Our target was a peptidase C45 hydrolase domain-containing protein. Its site combined a largely hydrophobic helical patch with loops rich in histidine, glycine and charged residues.

Here was the target's sequence: MRIEEAVPYPRLELEGSAYERGRAYGEALGDMLPRFIEKEFYGRWGEGGREFGSKFLHSMEEWTPKAAEFLRGLSDSSGIPLDELAMVQAHEELVHGVHCSMVGAGKDETSDGKVYLGQNWDWRTSMNEFKLLLRQRTEEGLMVLTYAFCGLWSCAGMNSAGVALCWTSAYHPRTDGKAGEGVPTYAMIAELLEKESLEEAVELISSCPNAGWFIFSLASPEGIVKVEASPEFKAISHPRSFVATSGGSFQSDELLSKLGWEDLPPFQPAAARLSQLLVAYSGRLSSGLLLRFLSSHLPEDVKGAICEHGMKHATLDSMMFCPQDGRCWFVPGPPCRNRAFEVELDGSLTCSGGCRCRG

And here was the starting design, a helical minibinder of 77 residues: MTKSEFVDEVTKDPKVAKKQIKFLNKELKKVEKEIYRVKKSPDYGSPESDKKLDDLFDQEEDIKSMINIIKFKLRYS

The predicted pose of the binder on its target:
Amino acid sequence: MRIEEAVPYPRLELEGSAYERGRAYGEALGDMLPRFIEKEFYGRWGEGGREFGSKFLHSMEEWTPKAAEFLRGLSDSSGIPLDELAMVQAHEELVHGVHCSMVGAGKDETSDGKVYLGQNWDWRTSMNEFKLLLRQRTEEGLMVLTYAFCGLWSCAGMNSAGVALCWTSAYHPRTDGKAGEGVPTYAMIAELLEKESLEEAVELISSCPNAGWFIFSLASPEGIVKVEASPEFKAISHPRSFVATSGGSFQSDELLSKLGWEDLPPFQPAAARLSQLLVAYSGRLSSGLLLRFLSSHLPEDVKGAICEHGMKHATLDSMMFCPQDGRCWFVPGPPCRNRAFEVELDGSLTCSGGCRCRG
Amino acid sequence: MTKSEFVDEVTKDPKVAKKQIKFLNKELKKVEKEIYRVKKSPDYGSPESDKKLDDLFDQEEDIKSMINIIKFKLRYS
């Protein structure tokens, strides 16, 4: 038996304009923010990435103005220069360390007719000390709940307009494409989660310049929209259900043709197993089943595990979103070894004994 | 030589940088192939497999990051 007196995540609640929320965030993070930047950037690369910060900030000001204003507030309260904070938002463009496994199930695939979207977040275990759950109320009255890592305040999440977002990097075997003056990925994610409809979010992600290779998945009560983005081309699809992993290539034939990647070897060894499970449970999927699939030990066989539990690289969290209900589930640590707890967008993150993770 | 110093040196000449990117992509393909092999093996998910993947993920991350930074420096220099 396990007794919990509180949600096992550090948590923050912010309110106001994007600037005011950024200012309050920097005040709350204190010394965590410079330590995060030192550990993930300067301790690894020195100051080499910072020279690109002003270009990233310019792109943010043009395409993700709310994320840019959040950064201004964060800079003012932390004393860290804007170009440095903008560099941080381009983490995956510069450093590339996060791996994810995503699963989504549309309304016709689930037992309750609701859309679910979730992922495993795989990263260096040293990053565990910087993770938190962030809840924000915007000036427009929008509630936003995000999984965050210190200077990356929106890594995945959902909002009260019924928009949820997960993403992963995509395998990209070629490096001779255009490295662009793209919008930093984490700034894009933050801005997308402040959109008041799926249509507005899709419009932004479709039109903005992109400097990397990413698979974004947006979900609403109506279904799933998957956007596969490279610097030169994007492909949009509306799958009934899907699996995507960072070790796998893009899945759209159109995009693969435009990129000249039709002959790539498969890099998704667990994706076929997960896809088979989605087919086997079509019409009967649930948040519980999808979280079990992300543990990848089903049917209690270690072969084909999707979760990672190395000493240096592991699944730090698993998460699942139901945008219709404003409900989330989080598993702290590798999902094969840890329990889920439930979070409501409008609910308390604190529980007394037993807590809502049982439900 | 630090990774930053290496990148600065390599990007002084675009021809050198492009040759280095080609070399790093070849090394990356070897690492990614080994990751794929480990994830397909019957012992995937074991503690021994976890240790192999820790090392391979380090290598993959380092190579990818270096390629990305070289490409960005070429574009903005």
């Amino acid at each position: 038996m396990r007794i919990e007196e509180a949600v096992p995540y550090p948590r923050l609640e912010l309110e106001g304009s994007a600037y005011e929320r950024g200012r309050a965030y920097g005040e709350a993070l204190g010394d965590m923010l410079p330590r995060f930047i030192e550990k993930e950037f300067y301790g690894r690369w020195g100051e080499g990435g910072r020279e690109f910060g002003s270009k990233f900030l310019h792109s943010m000001e043009e395409w993700t103005p709310k994320a840019a204003e959040f950064l201004r507030g964060l800079s003012d309260s932390s004393g860290i220069p804007l170009d440095e904070l903008a560099m941080v938002q381009a983490h995956e463009e510069l450093v590339h360390g996060v791996h994810c496994s995503m699963v989504g199930a549309g309304k016709d695939e689930t037992s309750d007719g609701k859309v679910y979207l979730g992922q495993n977040w795989d990263w260096r275990t040293s990053m565990n000390e910087f993770k938190l759950l962030l809840r924000q109320r915007t000036e427009e009255g929008l509630m936003v709940l995000t999984y965050a890592f210190c200077g990356l305040w929106s890594c995945a999440g959902m909002n009260s307009a019924g928009v949820a977002l997960c993403w992963t990097s995509a395998y990209h075997p070629r490096t001779d494409g255009k490295a662009g003056e793209g919008v930093p990925t984490y700034a894009m994610i933050a801005e997308l989660l402040e959109k008041e409809s799926l249509e507005e979010a899709v419009e932004l992600i479709s039109s903005c310049p992109n400097a990397g290779w990413f698979i974004f998945s947006l979900a609403s009560p109506e279904g799933i929209v998957k956007v596969e983005a490279s610097p030169e081309f994007k492909a949009i699809s509306h799958p009934r259900s899907f699996v995507a992993t960072s070790g796998g290539s893009f899945q759209s034939d159109e995009l693969l043709s435009k990129l000249g990647w039709e002959d790539l070897p498969p890099f998704q060894p667990a994706a076929a197993r997960l896809s088979q499970l989605l087919v086997a449970y079509s019409g009967r999927l649930s948040s519980g089943l999808l979280l079990r699939f992300l543990s990848s030990h089903l049917p209690e066989d270690v072969k084909g595990a999707i979760c990672e539990h190395g000493m240096k690289h592991a699944t730090l969290d698993s998460m699942m979103f139901c945008p219709q209900d404003g409900r989330c589930w989080f598993v702290p640590g590798p999902p094969c070894r840890n329990r889920a707890f439930e979070v409501e967008l409008d609910g308390s993150l604190t529980c007394s004994g037993g807590c809502r993770c049982r439900g | 030589m630090t990774k930053s110093e290496f990148v600065d040196e390599v990007t002084k000449d675009p021809k050198v940088a492009k040759k280095q990117i080609k070399f790093l992509n070849k090394e990356l393909k070897k690492v990614e192939k080994e990751i794929y092999r480990v994830k397909k093996s019957p012992d995937y998910g074991s503690p021994e497999s976890d240790k192999k993947l820790d090392d391979l993920f380090d290598q993959e991350e380092d190579i990818k990051s270096m390629i990305n930074i070289i490409k960005f420096k070429l574009r903005y220099s």

Every structure and every verdict on binding came from computation, not measurement. Each candidate carried several replacements in the binder and was compared with the template, the best design up to that point.

## Candidate 1

When Y44S, E61S and K73E were modeled, the complex was severely destabilized, with no reliable pose. The binder's Glu61 had formed salt bridges with the target's Arg44 and Arg124, which serine cannot do, and Tyr44 had lain against the target's Gly304 and Ala305. K73E also reversed a charge facing the target's Glu51. Any of these could have hurt.

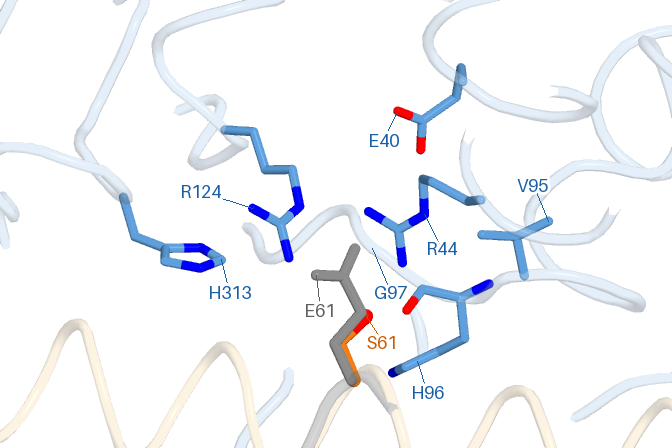
E61S overlaid on the template's pose near Arg44 and Arg124, with the old side chain gray, the new one orange and target residues blue. These views use one predicted model apiece and draw its polar contacts as dashes; the text goes by what most predictions agree on, which may be fewer bonds.

## Candidate 2

What D58N, N68H, I69A and K73P did to predicted binding was weaken it drastically, leaving the placement uncertain. The binder gave up the charge pairing Asp58 with the target's Arg124 and Lys312, and most of the side chain touching the target's Trp45. Proline at 73 probably disturbed the binder's third helix too.

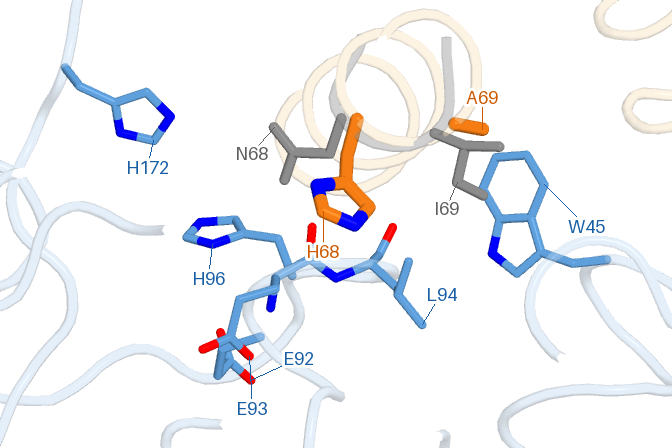
N68H and I69A overlaid on the template's pose near Trp45, Glu93 and Leu94.

## Candidate 3

Predicted affinity for the I21A, D54S and E60I variant went far down, and no dependable complex emerged. The binder's Ile21 and Glu60 had made little or no contact, but Asp54 had hydrogen-bonded to the target's backbone from Met311 to His313. A carboxylate suits such a loop, so I would suspect the shorter, neutral serine first.

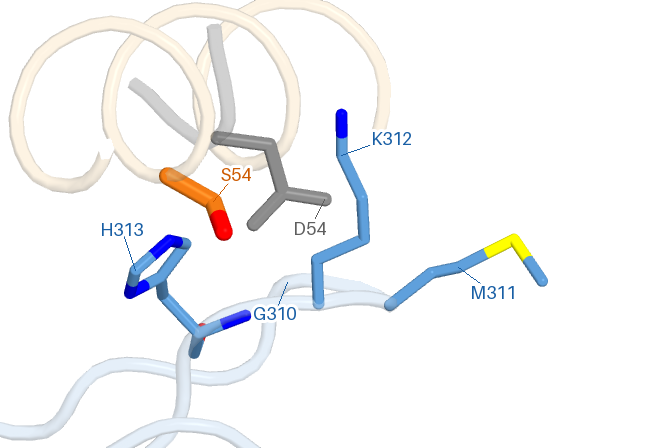
D54S overlaid on the template's pose beside Gly310 through His313.

## Candidate 4

With Y44R, F72K and Y76V, the modeled complex was badly destabilized and its geometry unresolved. All three removed aromatic rings from the interface. The binder's Phe72 had nestled among the target's Phe52, Leu94 and Ala179, likely poor surroundings for lysine, and Tyr76 had covered the target's Phe52 and Lys55.

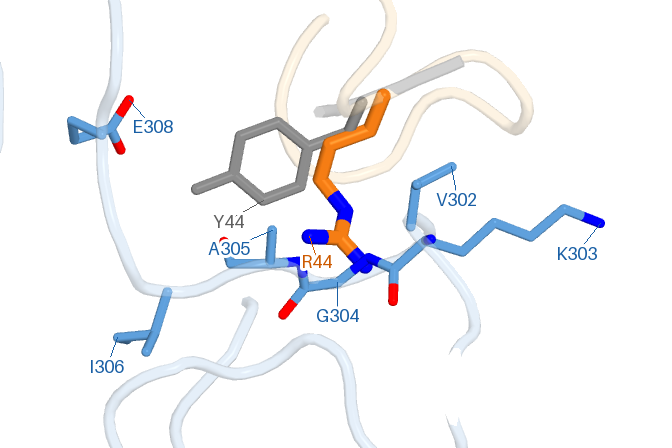
Y44R overlaid on the template's pose near Gly304, Ala305 and Glu308.

## Candidate 5

Q20A, K33Y and I69R strengthened predicted binding greatly. The binder's positions 20 and 33 made no lasting contact before or after. Arg69, however, kept isoleucine's contact with the target's Trp45, added Leu94, and hydrogen-bonded to the backbone of Gly48 and Leu94. Arginine offers a greasy stem and a polar tip, which makes it the likeliest contributor, though it was never tested alone. This became the template, with all three replacements.

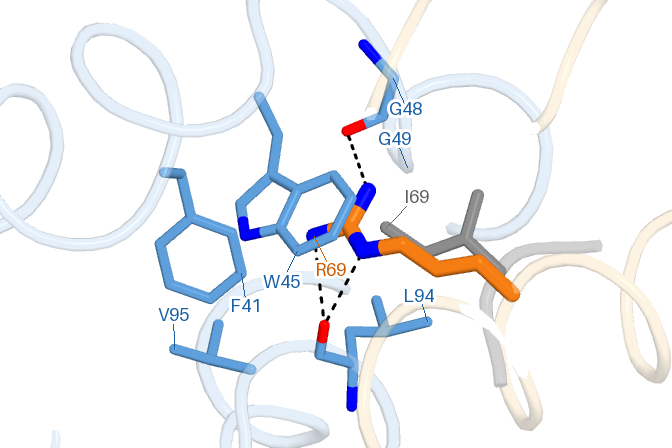
I69R among Trp45, Gly48 and Leu94.

## Candidate 6

Predicted affinity for the S4L, N68R and R69Q variant fell steeply. Gln69 still reached the target's Trp45 and Leu94 but missed Gly48, and Leu4 lost serine's hydrogen bond to the Trp45 backbone. Arg68 traded the target's Glu93 for Glu92 and His96, which apparently did not compensate.

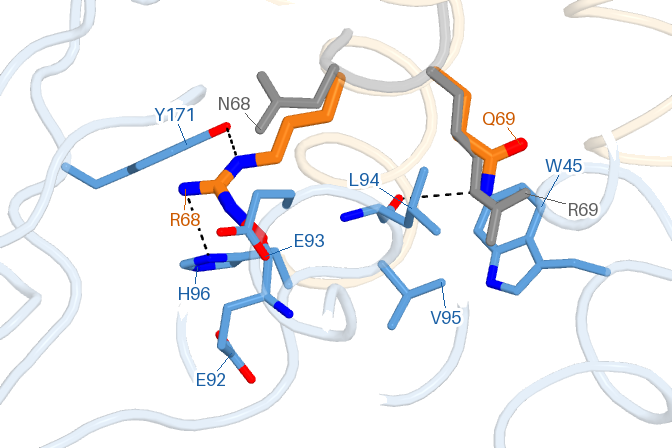
N68R and R69Q near Trp45, Glu92, Leu94 and His96.

## Candidate 7

When F57K, E61F and R75Y were modeled, the complex was strongly destabilized, and the binder shifted. Lys57 gained a salt bridge to the target's Glu308, but Phe61 could not pair with the target's Arg44 and Arg124, and Tyr75 lost arginine's bridge to the target's Glu181. Those lost pairings plausibly outweighed the gain.

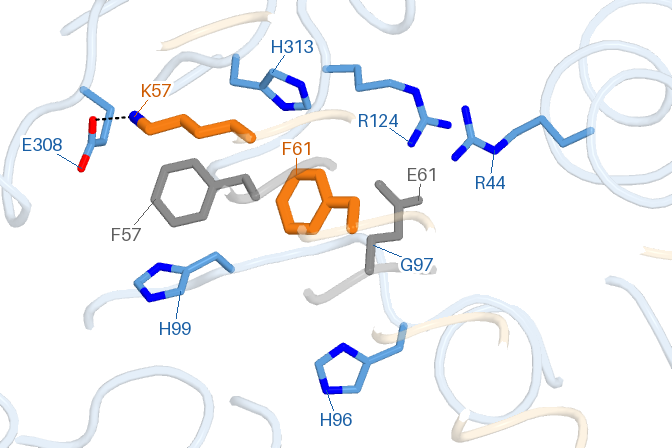
E61F and F57K near Arg44, Arg124, Glu308 and His313.

## Candidate 8

What K3Y, Y36Q and Y44M did to predicted binding was weaken it sharply, with no trustworthy pose remaining. The binder's Lys3 had touched the target's Trp45, and Tyr36 its Pro269. Methionine also lacked the ring and hydroxyl that Tyr44 had offered the target's Gly304 and Ala305. Every Tyr44 replacement so far had fared badly, though always in company.

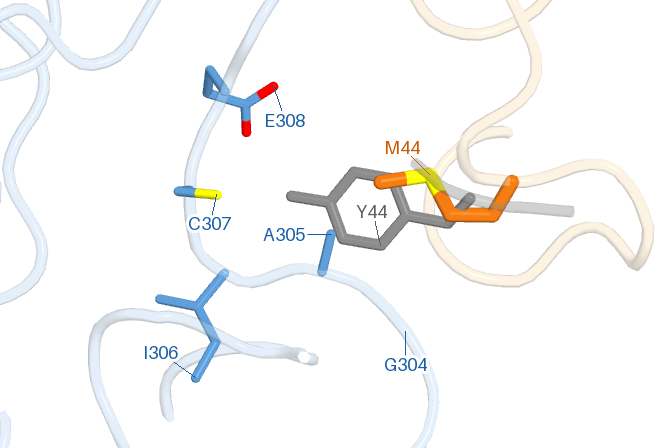
Y44M overlaid on the template's pose near Gly304, Ala305 and Glu308.

## Candidate 9

Predicted affinity for the K39R, K40T, R69F and R75K variant went down. Arg39 kept the bridge to the target's Glu308, and Thr40 met its Pro269. Phe69 spread across the target's Trp45, Leu94 and Val95 but gave up arginine's backbone hydrogen bonds, while Lys75 only grazed the target's Glu181. Extra hydrophobic contact seemingly could not repay those polar losses.

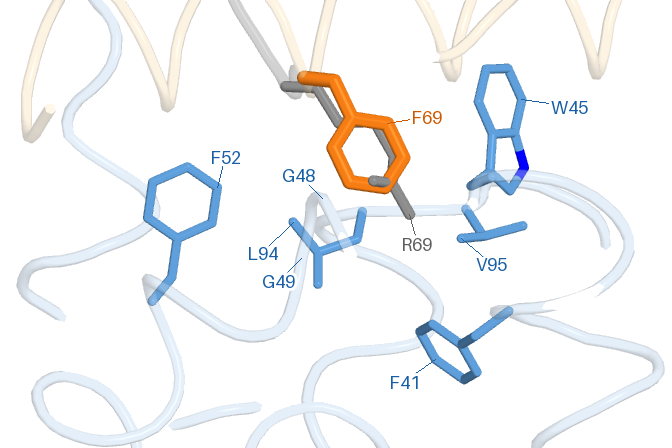
R69F among Trp45, Gly48, Leu94 and Val95.

## Candidate 10

Modeling K39Y, D58E and K73R gave a less stable complex. Tyr39 exchanged a salt bridge with the target's Glu308 for a hydrogen bond, and Arg73 preserved lysine's contacts. Glu58, however, lost aspartate's bonds to the target's Lys312 and His313. The charge was unchanged, so length may have mattered there.

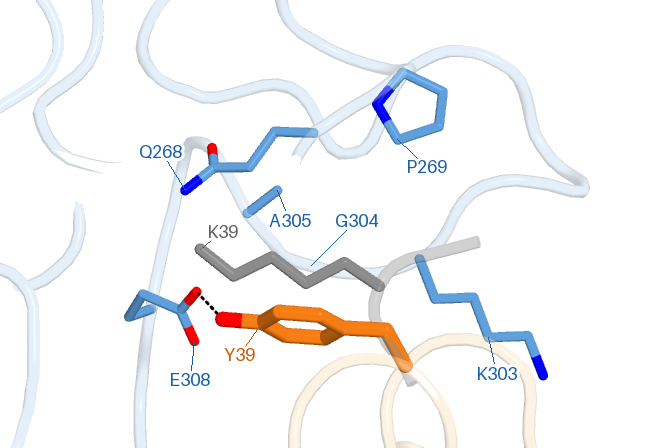
K39Y near Gly304 and Glu308.

## Candidate 11

G45S, D50F, D54E and D58P weakened predicted binding so much that the binder could not be placed reliably. All three aspartates had hydrogen-bonded to the target's stretch from His309 to His313, which Gly45 only brushed. Lengthening Asp54 may have spoiled its fit, and proline at 58 probably strained the helix.

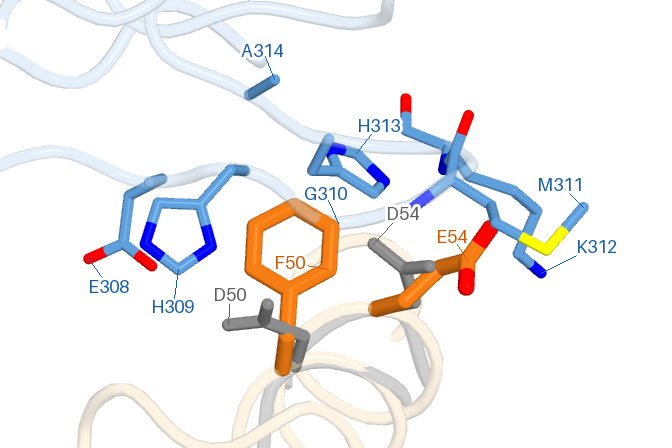
D54E and D50F overlaid on the template's pose beside His309 through His313.

## Candidate 12

Predicted affinity for the Y33K, K39W, R69M and F72Y variant dropped. Position 33 stayed clear of the target, and Trp39 hydrogen-bonded to its Glu308. Tyr72 gained a bond to the target's Gly180 backbone but lost Ala211. Met69 kept arginine's packing without its hydrogen bonds, again suggesting that the polar tip counted.

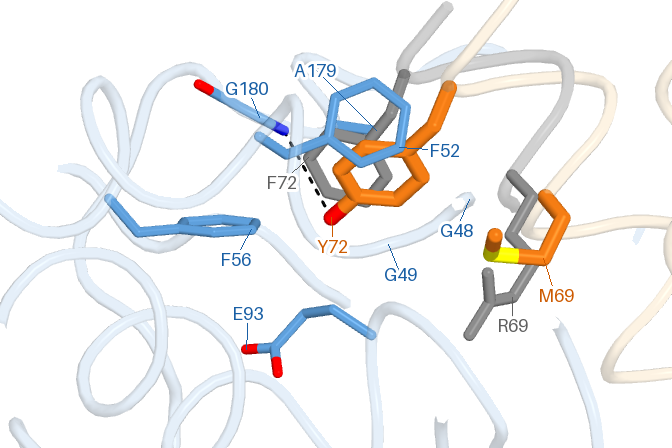
F72Y and R69M near Gly48, Phe52, Phe56 and Gly180.

## Candidate 13

When I21V, K39E, K71I and K73G were modeled, the complex was about as stable as before, so the template stayed. Glu39 now faced a like charge in the target's Glu308, and Gly73 lost the bridge to its Glu51. Meanwhile, Val21 reached the target's Thr175, and Ile71 settled against Pro173 through Thr175. Either the gains offset the losses or those bridges mattered little.

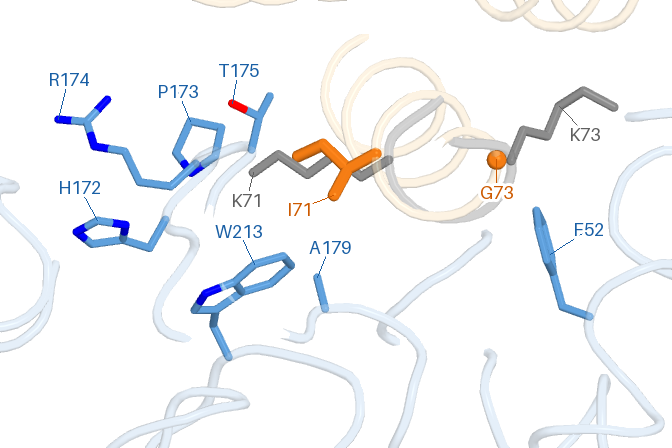
K71I and K73G near Phe52, Pro173, Arg174 and Thr175.

## Candidate 14

What E32L, K39Y, D50Y and Y76F did to predicted binding was strengthen it. Leu32 met the target's Tyr171 and Pro265, ring surfaces suited to a nonpolar side chain, where glutamate had made no lasting contact. Tyr39 lay against the target's Pro269 and hydrogen-bonded to Glu308. Tyr50 stayed on the target's His309 and Gly310 without aspartate's hydrogen bond, and Phe76 stayed on its Phe52 and Lys55.

The binder's Tyr33 also now engaged the target's Asp263 and Leu264. Broader contact from the second helix may explain the gain, but K39Y had also appeared in a weaker candidate, and no replacement was isolated. All four were kept.

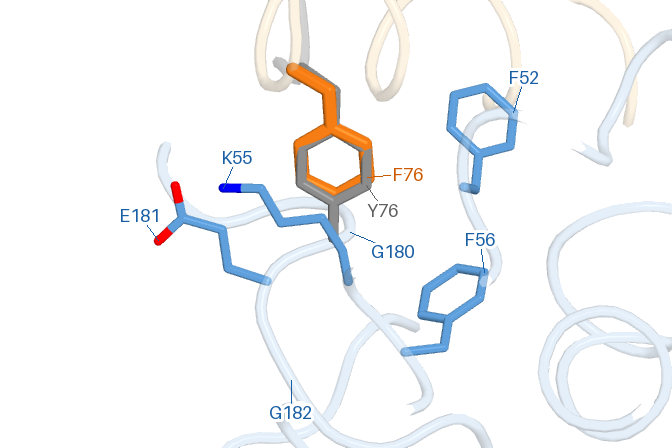
Y76F near Phe52, Lys55 and Gly180.

## What the target wanted

Candidate 14 was the best overall, with predicted binding far stronger than at the start and a confidently modeled interface. It carried Q20A, E32L, K33Y, K39Y, D50Y, I69R and Y76F.

Here was its sequence: MTKSEFVDEVTKDPKVAKKAIKFLNKELKKVLYEIYRVYKSPDYGSPESYKKLDDLFDQEEDIKSMINRIKFKLRFS

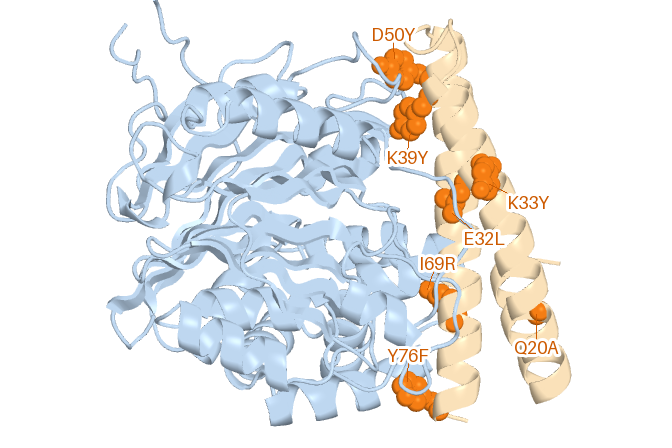
The final complex, with the target pale blue, the binder pale orange and side chains differing from the start as orange spheres.

So what should you take away? Remembering that replacements always came in groups, the predictions favored a third helix with short acids at 54 and 58 for the target's Met311 to His313, and glutamate at 61 for its Arg44 and Arg124. They favored arginine at 69, lying along the target's Trp45 and bonding to nearby backbone, and at 75, facing its Glu181. Phenylalanines at 72 and 76 suited the patch around the target's Phe52.

Elsewhere on the binder, they favored Tyr44 against the target's Gly304 and Ala305, with leucine at 32 and tyrosines at 33, 36 and 39 along its proline-rich stretch. The lysines at 39 and 73 seemed negotiable. The predictions argued against neutralizing or lengthening the central acids, removing the rings at 44 and 72, replacing Arg69, or putting proline into the third helix.